# Antibody substitutions against a PilZ domain-containing protein

The target is a PilZ domain-containing protein from Qipengyuania.

Target sequence: MTLQQRTFDRAASNLVIDCIVLRRRERAILCDISASGCRMELFDGFVQLGSTIIFELDERLAFAGEVVWTRGGEAGVQFTKPLPASIMTALEM

Starting antibody Fv, numbered sequentially along each chain: VH: EVKLHQSGAELVNPGASVKISCKAPGYTSSDYRMEWVKQRPGHGLEWIGEIYTGDGETNYNEKFKDKATFTADTSSNTAYMQLSSLTSDDSAVYYCAKNLLIYWGQGTTVTVSS VL: DIELTQSPSSMYASLGERVTITCKASQDVSQKLNWFQQKPGKSPKTLIYHANILADGVPSRFSGSGSGQDYSLIISSLEFEDMGIYYCLQGYDPPYTFGGGTKLELK

In silico complex, binder last:
């Protein structure tokens, strides 16, 4: 492990994650993940400004954010709390 | 793979119109984004535009804004593209694609006769 | 419009060979870059989406990498069924655009 791999603003692999949007379970693609936010896109449908999204990493790990911008079906999400290192590690590893 | 089913091949006269359909599976959300793409030998692939079936919003490539018209029927999970004022330059294979060009239909060949 | 330049335009490769195809965008596409394969008379088959996510049902010998303007599709060990034409496409900024294609032929 190198010190460069510990930065949370490094562009990691993009990933597919389950999420809950308007009480529906959806699948999303996440990009540019940092401790404070990400870019996301649903496989089906779209999200609206101000929507709350709950991302489910596994049975015990979840985090939430709010849609703060949209662009052509893509959305920027600001997490409600900065992601803890444990979640950042699980997303990057 | 999401199976998108397009309507069959068309042989049409110059000046006519054609309407191509693209049906998504019944279990697919009715609120999705359908893309349309043109492929001709020697001209590669060209994005025609998209429709958001939930609110009916469309976004057209400027090159095709006077050629193509998108509609959708959410009750049947079917999107449509109408091509108007056909010329020989419109002879091509047309694809629908879903989820940001990840899932593709089988293609519809349009041949504009001379 | 964002221009995508694929290299090479065609190539020959042997079974078992590692193959790399590149796609350079005229501006940053923020990893909204897909790769698909097309065989004669067939519809496109997506291999990689969002730069590096392997599509369902695609063999693990395929991978994608890159960010910004520079992207690559890699086939770690070429198989007979991998012959065809490979395209990149960007879904970042409309109009969405396509590379010119790379024809991959068996040596």
């Amino acid at each position: 492990m190198t010190l460069q791999q510990r930065t949370f603003d490094r562009a990691a692999s993009n990933l597919v994650i389950d999420c809950i949007v308007l009480r529906r379970r959806e699948r999303a693609i996440l990009c540019d993940i940092s401790a404070s936010g990400c870019r996301m896109e649903l496989f089906d449908g779209f999200v609206q400004l101000g929507s709350t999204i709950i991302f489910e990493l596994d049975e015990r790990l979840a985090f939430a954010g709010e849609v703060v911008w949209t662009r052509g079906g893509e959305a920027g999400v600001q997490f409600t709390k900065p992601l803890p290192a444990s979640i950042m590690t699980a997303l990057e590893m | 793979e999401v199976k998108l089913h397009q309507s069959g091949a068309e042989l049409v006269n110059p000046g006519a119109s054609v309407k191509i359909s693209c049906k998504a599976p019944g279990y697919t959300s009715s609120d999705y984004r359908m893309e349309w793409v043109k492929q001709r030998p020697g001209h590669g692939l060209e994005w025609i535009g998209e429709i958001y079936t939930g609110d009916g919003e469309t976004n057209y490539n400027e090159k095709f804004k006077d050629k193509a018209t998108f509609t959708a029927d959410t009750s049947s999970n079917t999107a449509y593209m109408q091509l108007s004022s056909l010329t020989s330059d419109d002879s091509a294979v047309y694809y629908c694609a879903k989820n940001l060009l990840i899932y593709w239909g089988q293609g519809t060949t349009v041949t504009v006769s001379s | 419009d964002i221009e995508l330049t694929q290299s090479p335009s065609s190539m020959y490769a042997s079974l078992g060979e590692r193959v790399t195809i590149t796609c350079k965008a005229s501006q940053d596409v923020s990893q909204k870059l897909n790769w698909f394969q097309q065989k004669p008379g067939k519809s496109p088959k997506t291999l990689i989406y969002h730069a590096n996510i392997l599509a369902d049902g695609v063999p693990s010998r395929f991978s994608g990498s890159g960010s910004g303007q520079d992207y690559s599709l890699i086939i770690s060990s070429l198989e007979f069924e991998d012959m065809g034409i490979y395209y990149c496409l960007q879904g970042y900024d409309p109009p969405y655009t396509f590379g010119g294609g790379t024809k991959l032929e068996l040596k």

Every structure here, and every gain, loss or neutral effect, is a computational estimate rather than a measurement.

## 1. Heavy 32, light 30 and 92

Do Y to L at heavy 32, S to E at light 30 and Y to W at light 92 favour complex formation?

Result: It is predicted to be strongly disfavoured. Originally, heavy Y32 grazes target D44 and G45, while the backbones of light S30 and Y92 hydrogen-bond to target R39 and R71, respectively. The mutant cannot be placed reliably, so the cause is unclear.

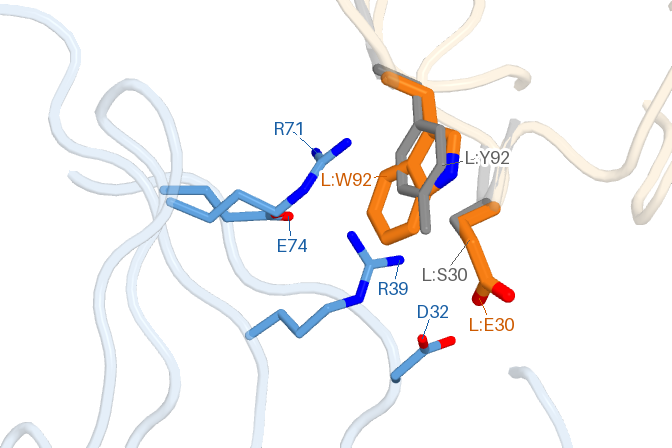
Light S30E and Y92W overlaid on the earlier pose near target R39 and R71, with old side chains gray, new ones orange and target residues blue. Throughout, dashed lines are the polar contacts of just the one model drawn; only those that persist from model to model count as bonds in the text.

## 2. Heavy 32 and 101, light 30

Do Y to L at heavy 32, L to K at heavy 101 and S to E at light 30 compromise recognition?

Result: Yes, predicted recognition suffers. Heavy L101, in CDR-H3, has no stable contact to lose, and the mutant's uncertain pose leaves the decline unexplained.

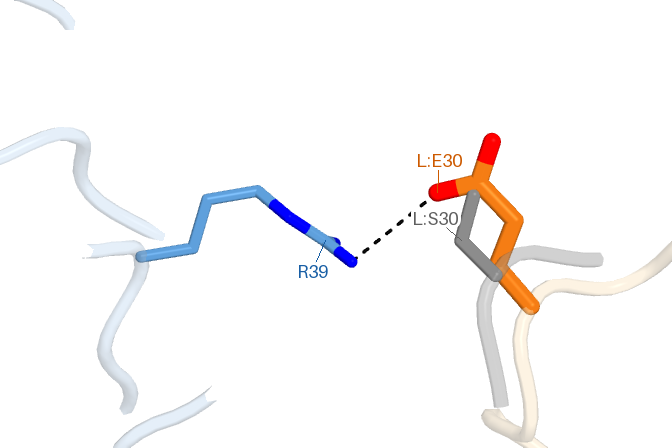
Light S30E beside target R39.

## 3. Heavy 32, light 92

Should Y to L at heavy 32 with Y to W at light 92 bind worse than the running best?

Result: Yes, predicted binding is worse. Tryptophan enlarges the ring that lies against target R71, but no dependable pose shows whether it fits here.

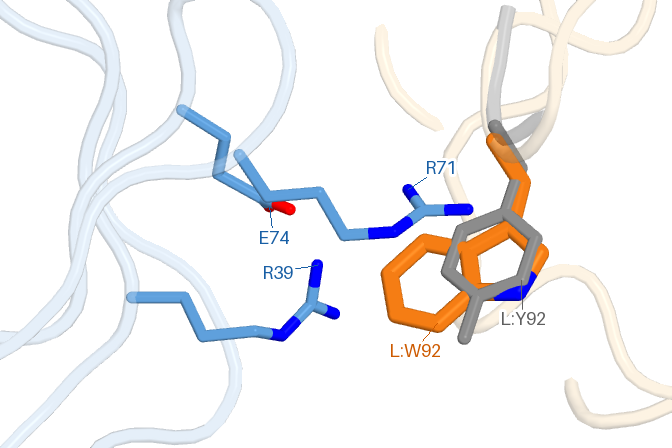
Light Y92W overlaid on the earlier pose near target R39, R71 and E74.

## 4. Heavy 31 and 32

Does D to N at heavy 31 with Y to L at heavy 32 retain, exceed or fall short of the running best's binding?

Result: It retains the predicted binding and is not adopted. Heavy N31 keeps the backbone hydrogen bond to target G45, and heavy L32 still brushes target D44. Though shared by the earlier mutants, the leucine appears tolerable in this pairing.

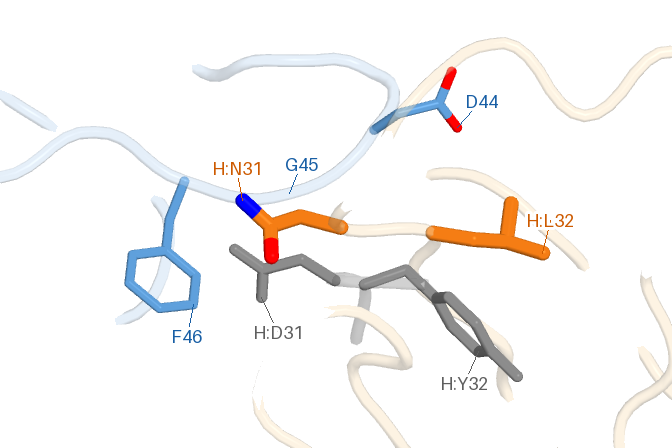
Heavy D31N and Y32L beside target D44, G45 and F46.

## 5. Light 53 and 93

With I to W at light 53 and D to N at light 93, does the antibody hold on as well?

Result: No, its predicted hold is far weaker. Light I53 packs against target N14, L15 and V16, and light D93 forms a salt bridge with target R71. Crowding or lost charge could be responsible, but the mutant has no trustworthy pose.

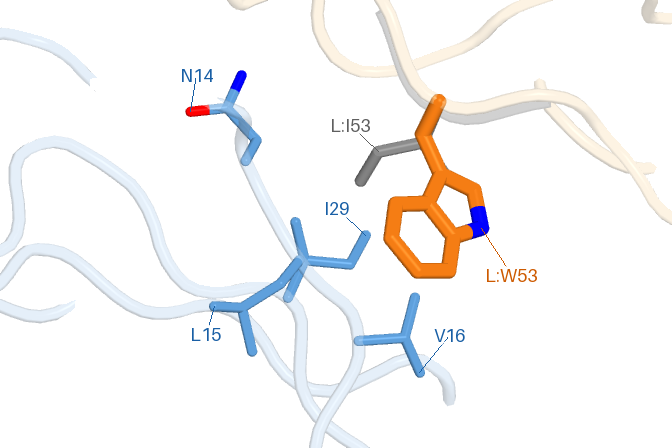
Light I53W overlaid on the earlier pose near target N14, L15 and V16.

## 6. Light 49 and 92

Are Y to N at light 49 and Y to W at light 92 expected to increase affinity?

Result: Yes, an increase is expected, and both enter the running best. Light Y49, a framework residue, packs against target V16, I29 and F43; asparagine only skims the last two. Light W92 preserves the backbone bond and packing with target R71. Light D56 gains a salt bridge to target R27, perhaps because the smaller residue lets the chain settle differently.

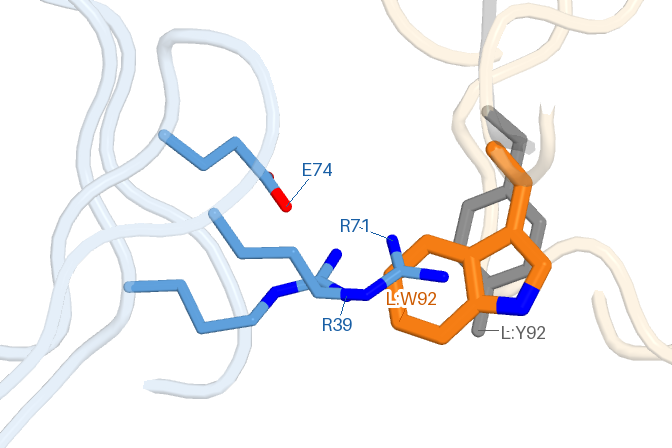
Light Y92W beside target R39, R71 and E74.

## 7. Heavy 98, light 31

Do K to R at heavy 98 and Q to M at light 31 favour or disfavour the complex?

Result: Neither, by prediction, so the running best stands. Arginine keeps the positive charge and the salt bridge to target D44. Methionine loses glutamine's hydrogen bond to target N14, possibly offset by a new bond from heavy Y52 to the target G73 backbone.

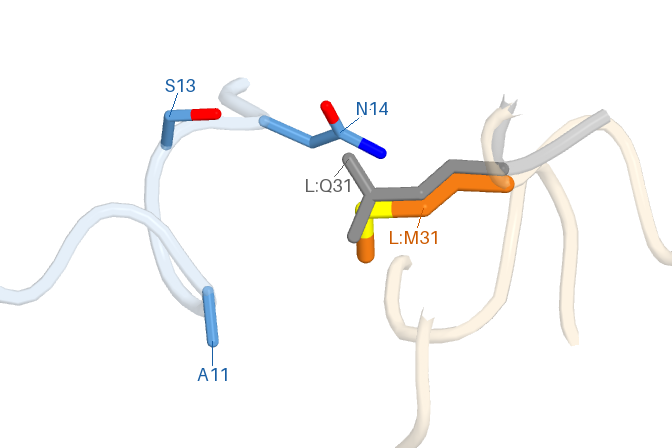
Light Q31M near target A11, S13 and N14.

## 8. Heavy 99 and 103

Is recognition compromised by N to D at heavy 99 with Y to R at heavy 103?

Result: Yes, severely, in the prediction. Heavy N99 hydrogen-bonds to the backbone of target F43, a residue heavy Y103 only grazes. Aspartate might be repelled by nearby target D44, though no reliable pose supports this.

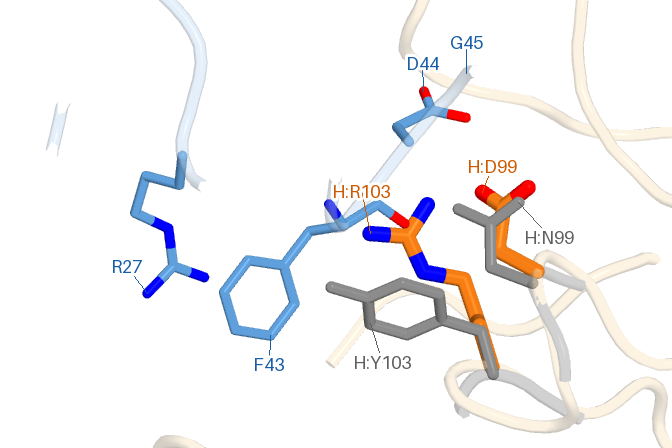
Heavy N99D and Y103R overlaid on the earlier pose near target F43 and D44.

## 9. Heavy 99, light 30

Should we expect weaker binding from N to L at heavy 99 with S to A at light 30?

Result: Yes, much weaker binding is predicted. Both side chains become nonpolar, but light 30 bonds to target R39 through its backbone, which alanine retains. With the pose unresolved, neither substitution can be singled out.

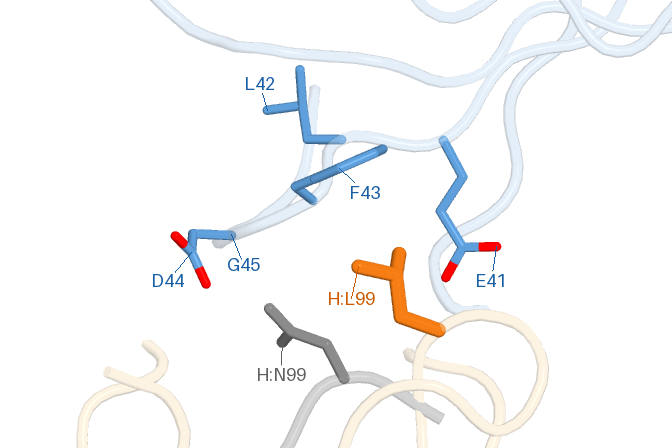
Heavy N99L near target F43 and D44.

## 10. Heavy 31 and 102

Does D to N at heavy 31 with I to N at heavy 102 match, exceed or trail the running best?

Result: It far exceeds it in predicted binding, and both substitutions stay. Heavy 31 still packs against target F46 but loses its bond to target G45; heavy 102 remains marginal to target F43. Elsewhere, heavy Y52 bonds to the target G73 backbone and light H50 packs against target C31, suggesting an indirect benefit. Removing negative charge near acidic target D44 may also help.

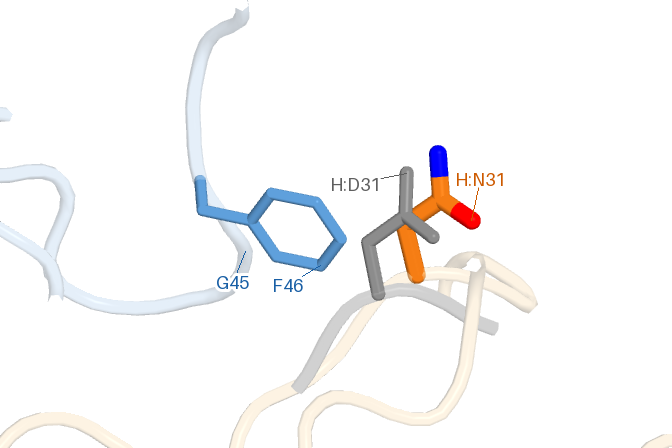
Heavy D31N beside target G45 and F46.

## 11. Heavy 100, light 50

Does the antibody keep its grip with L to E at heavy 100 and H to S at light 50?

Result: No, the modelled grip is far weaker. Heavy L100 packs against target I29, E41, L42 and F43, while light H50 packs against target I29 and C31 and hydrogen-bonds to E41. Glutamate plausibly suits this oily, acidic patch poorly, and serine offers less packing, though the mutant's placement is uncertain.

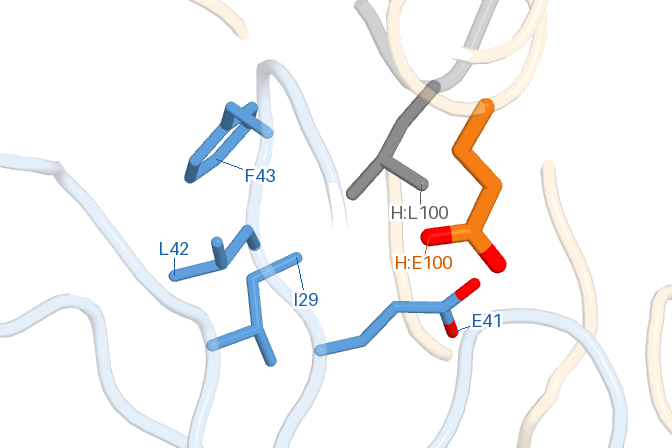
Heavy L100E overlaid on the earlier pose near target I29, E41, L42 and F43.

## 12. Heavy 99, light 30 and 94

Should affinity rise with N to R at heavy 99, S to E at light 30 and P to Y at light 94?

Result: Yes, a rise is expected, and all three carry forward. Light Y94 reaches target G72, where proline made no lasting contact, and heavy R33 gains a backbone bond to target D44. Yet heavy R99 loses asparagine's packing against target F43 and D44, and light E30, still bonded to target R39, approaches the like-charged target D32. The gains presumably outweigh these costs.

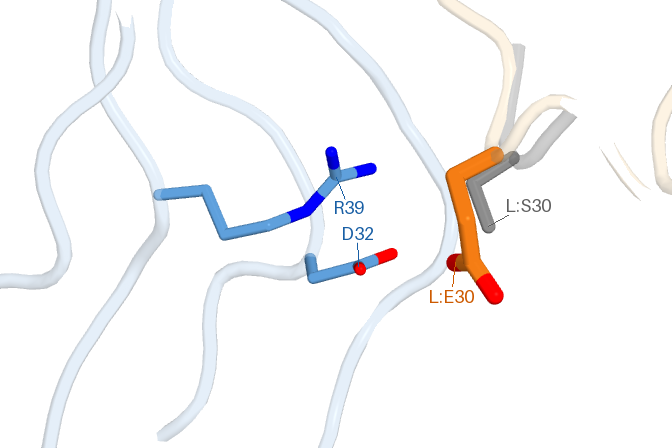
Light S30E beside target D32 and R39.

## 13. Light 32 and 53

Is complex formation favoured by K to F at light 32 with I to H at light 53?

Result: No, it is computed to be strongly disfavoured. Lysine forms salt bridges with target E41 and E74, whereas phenylalanine merely packs against E74, probably leaving both acids less well compensated. Light H53 keeps target V16 but loses N14 and L15, and three hydrogen bonds disappear elsewhere.

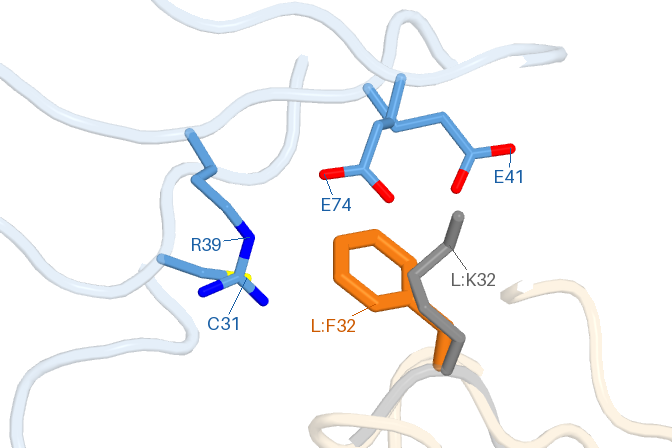
Light K32F beside target E41 and E74.

## 14. Heavy 101, light 53

Do L to K at heavy 101 and I to V at light 53 compromise recognition?

Result: No, predicted recognition is about the same, and neither is kept. Lysine preserves the packing heavy L101 now makes with target F43 and D44, and adds a salt bridge to D44. The shorter valine loses target L15 and V16, so the effects may cancel.

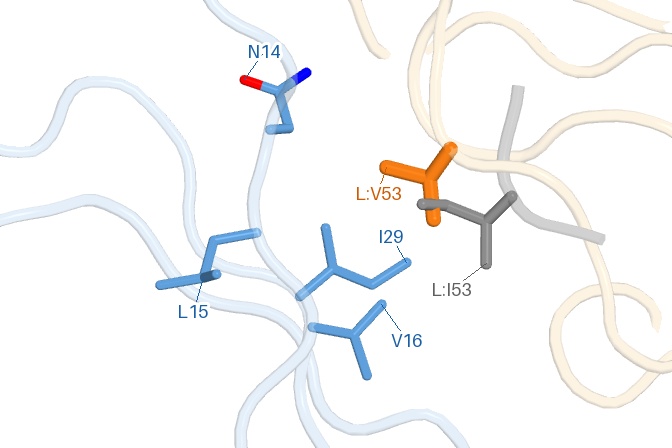
Light I53V beside target N14, L15 and V16.

## 15. Heavy 52, light 53

Should Y to H at heavy 52 with I to H at light 53 bind worse than the running best?

Result: Yes, worse binding is predicted. Heavy H52 still packs against target F46 but, being shorter than tyrosine, may no longer reach target G73, as that bond is lost. Light H53 again keeps only target V16, and light Q31 again loses its bond to target N14.

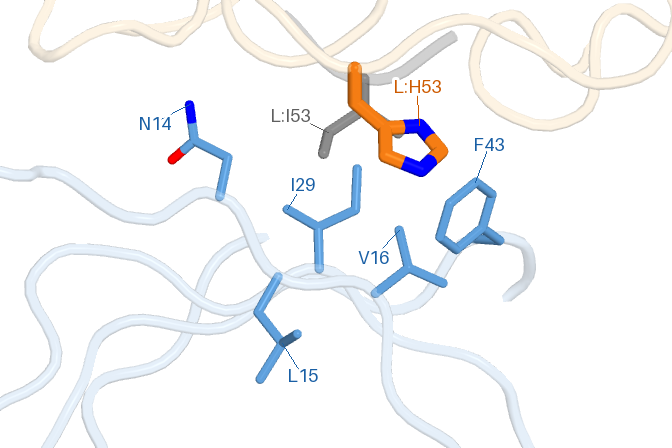
Light I53H near target N14, L15 and V16.

## What this target wants

The overall best is mutant 12, with a confidently modelled interface and far better predicted binding than the start. It carries heavy N31, R99 and N102 and light E30, N49, W92 and Y94.

Final sequence: VH: EVKLHQSGAELVNPGASVKISCKAPGYTSSNYRMEWVKQRPGHGLEWIGEIYTGDGETNYNEKFKDKATFTADTSSNTAYMQLSSLTSDDSAVYYCAKRLLNYWGQGTTVTVSS VL: DIELTQSPSSMYASLGERVTITCKASQDVEQKLNWFQQKPGKSPKTLINHANILADGVPSRFSGSGSGQDYSLIISSLEFEDMGIYYCLQGWDYPYTFGGGTKLELK

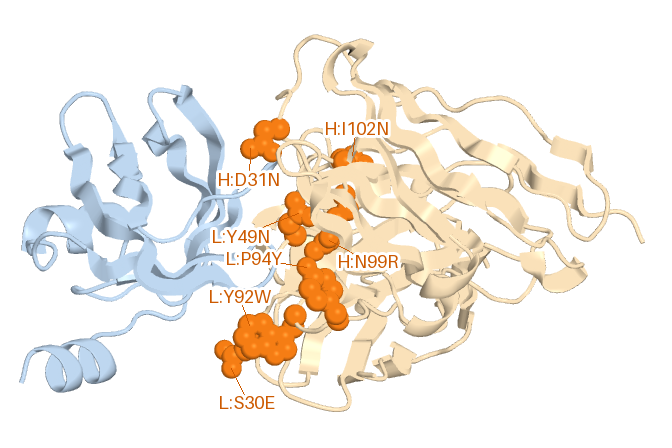
The final complex, with the target pale blue, the binder pale orange and side chains differing from the start as orange spheres.

Every mutant combines substitutions, so individual preferences are inferences. The predictions favour complementary charges: positive heavy R33 and light K32 facing target E41, light K32 also facing E74, and lysine or arginine at heavy 98 facing D44. Acidic light D56 and D93 suit target R27 and R71.

They also favour hydrophobic heavy L100 against target F43, aliphatic light I53 against target N14 to V16, and light H50 between target I29, C31 and E41. Aromatic side chains fit at heavy 52, where tyrosine spans target F46 and G73, and at light 92 and 94, beside target R71 and G72.

The predictions argue against acids at heavy 99 or 100, tryptophan or histidine at light 53, shorter side chains at light 50 or heavy 52, and removing the charge at light 32 or 93.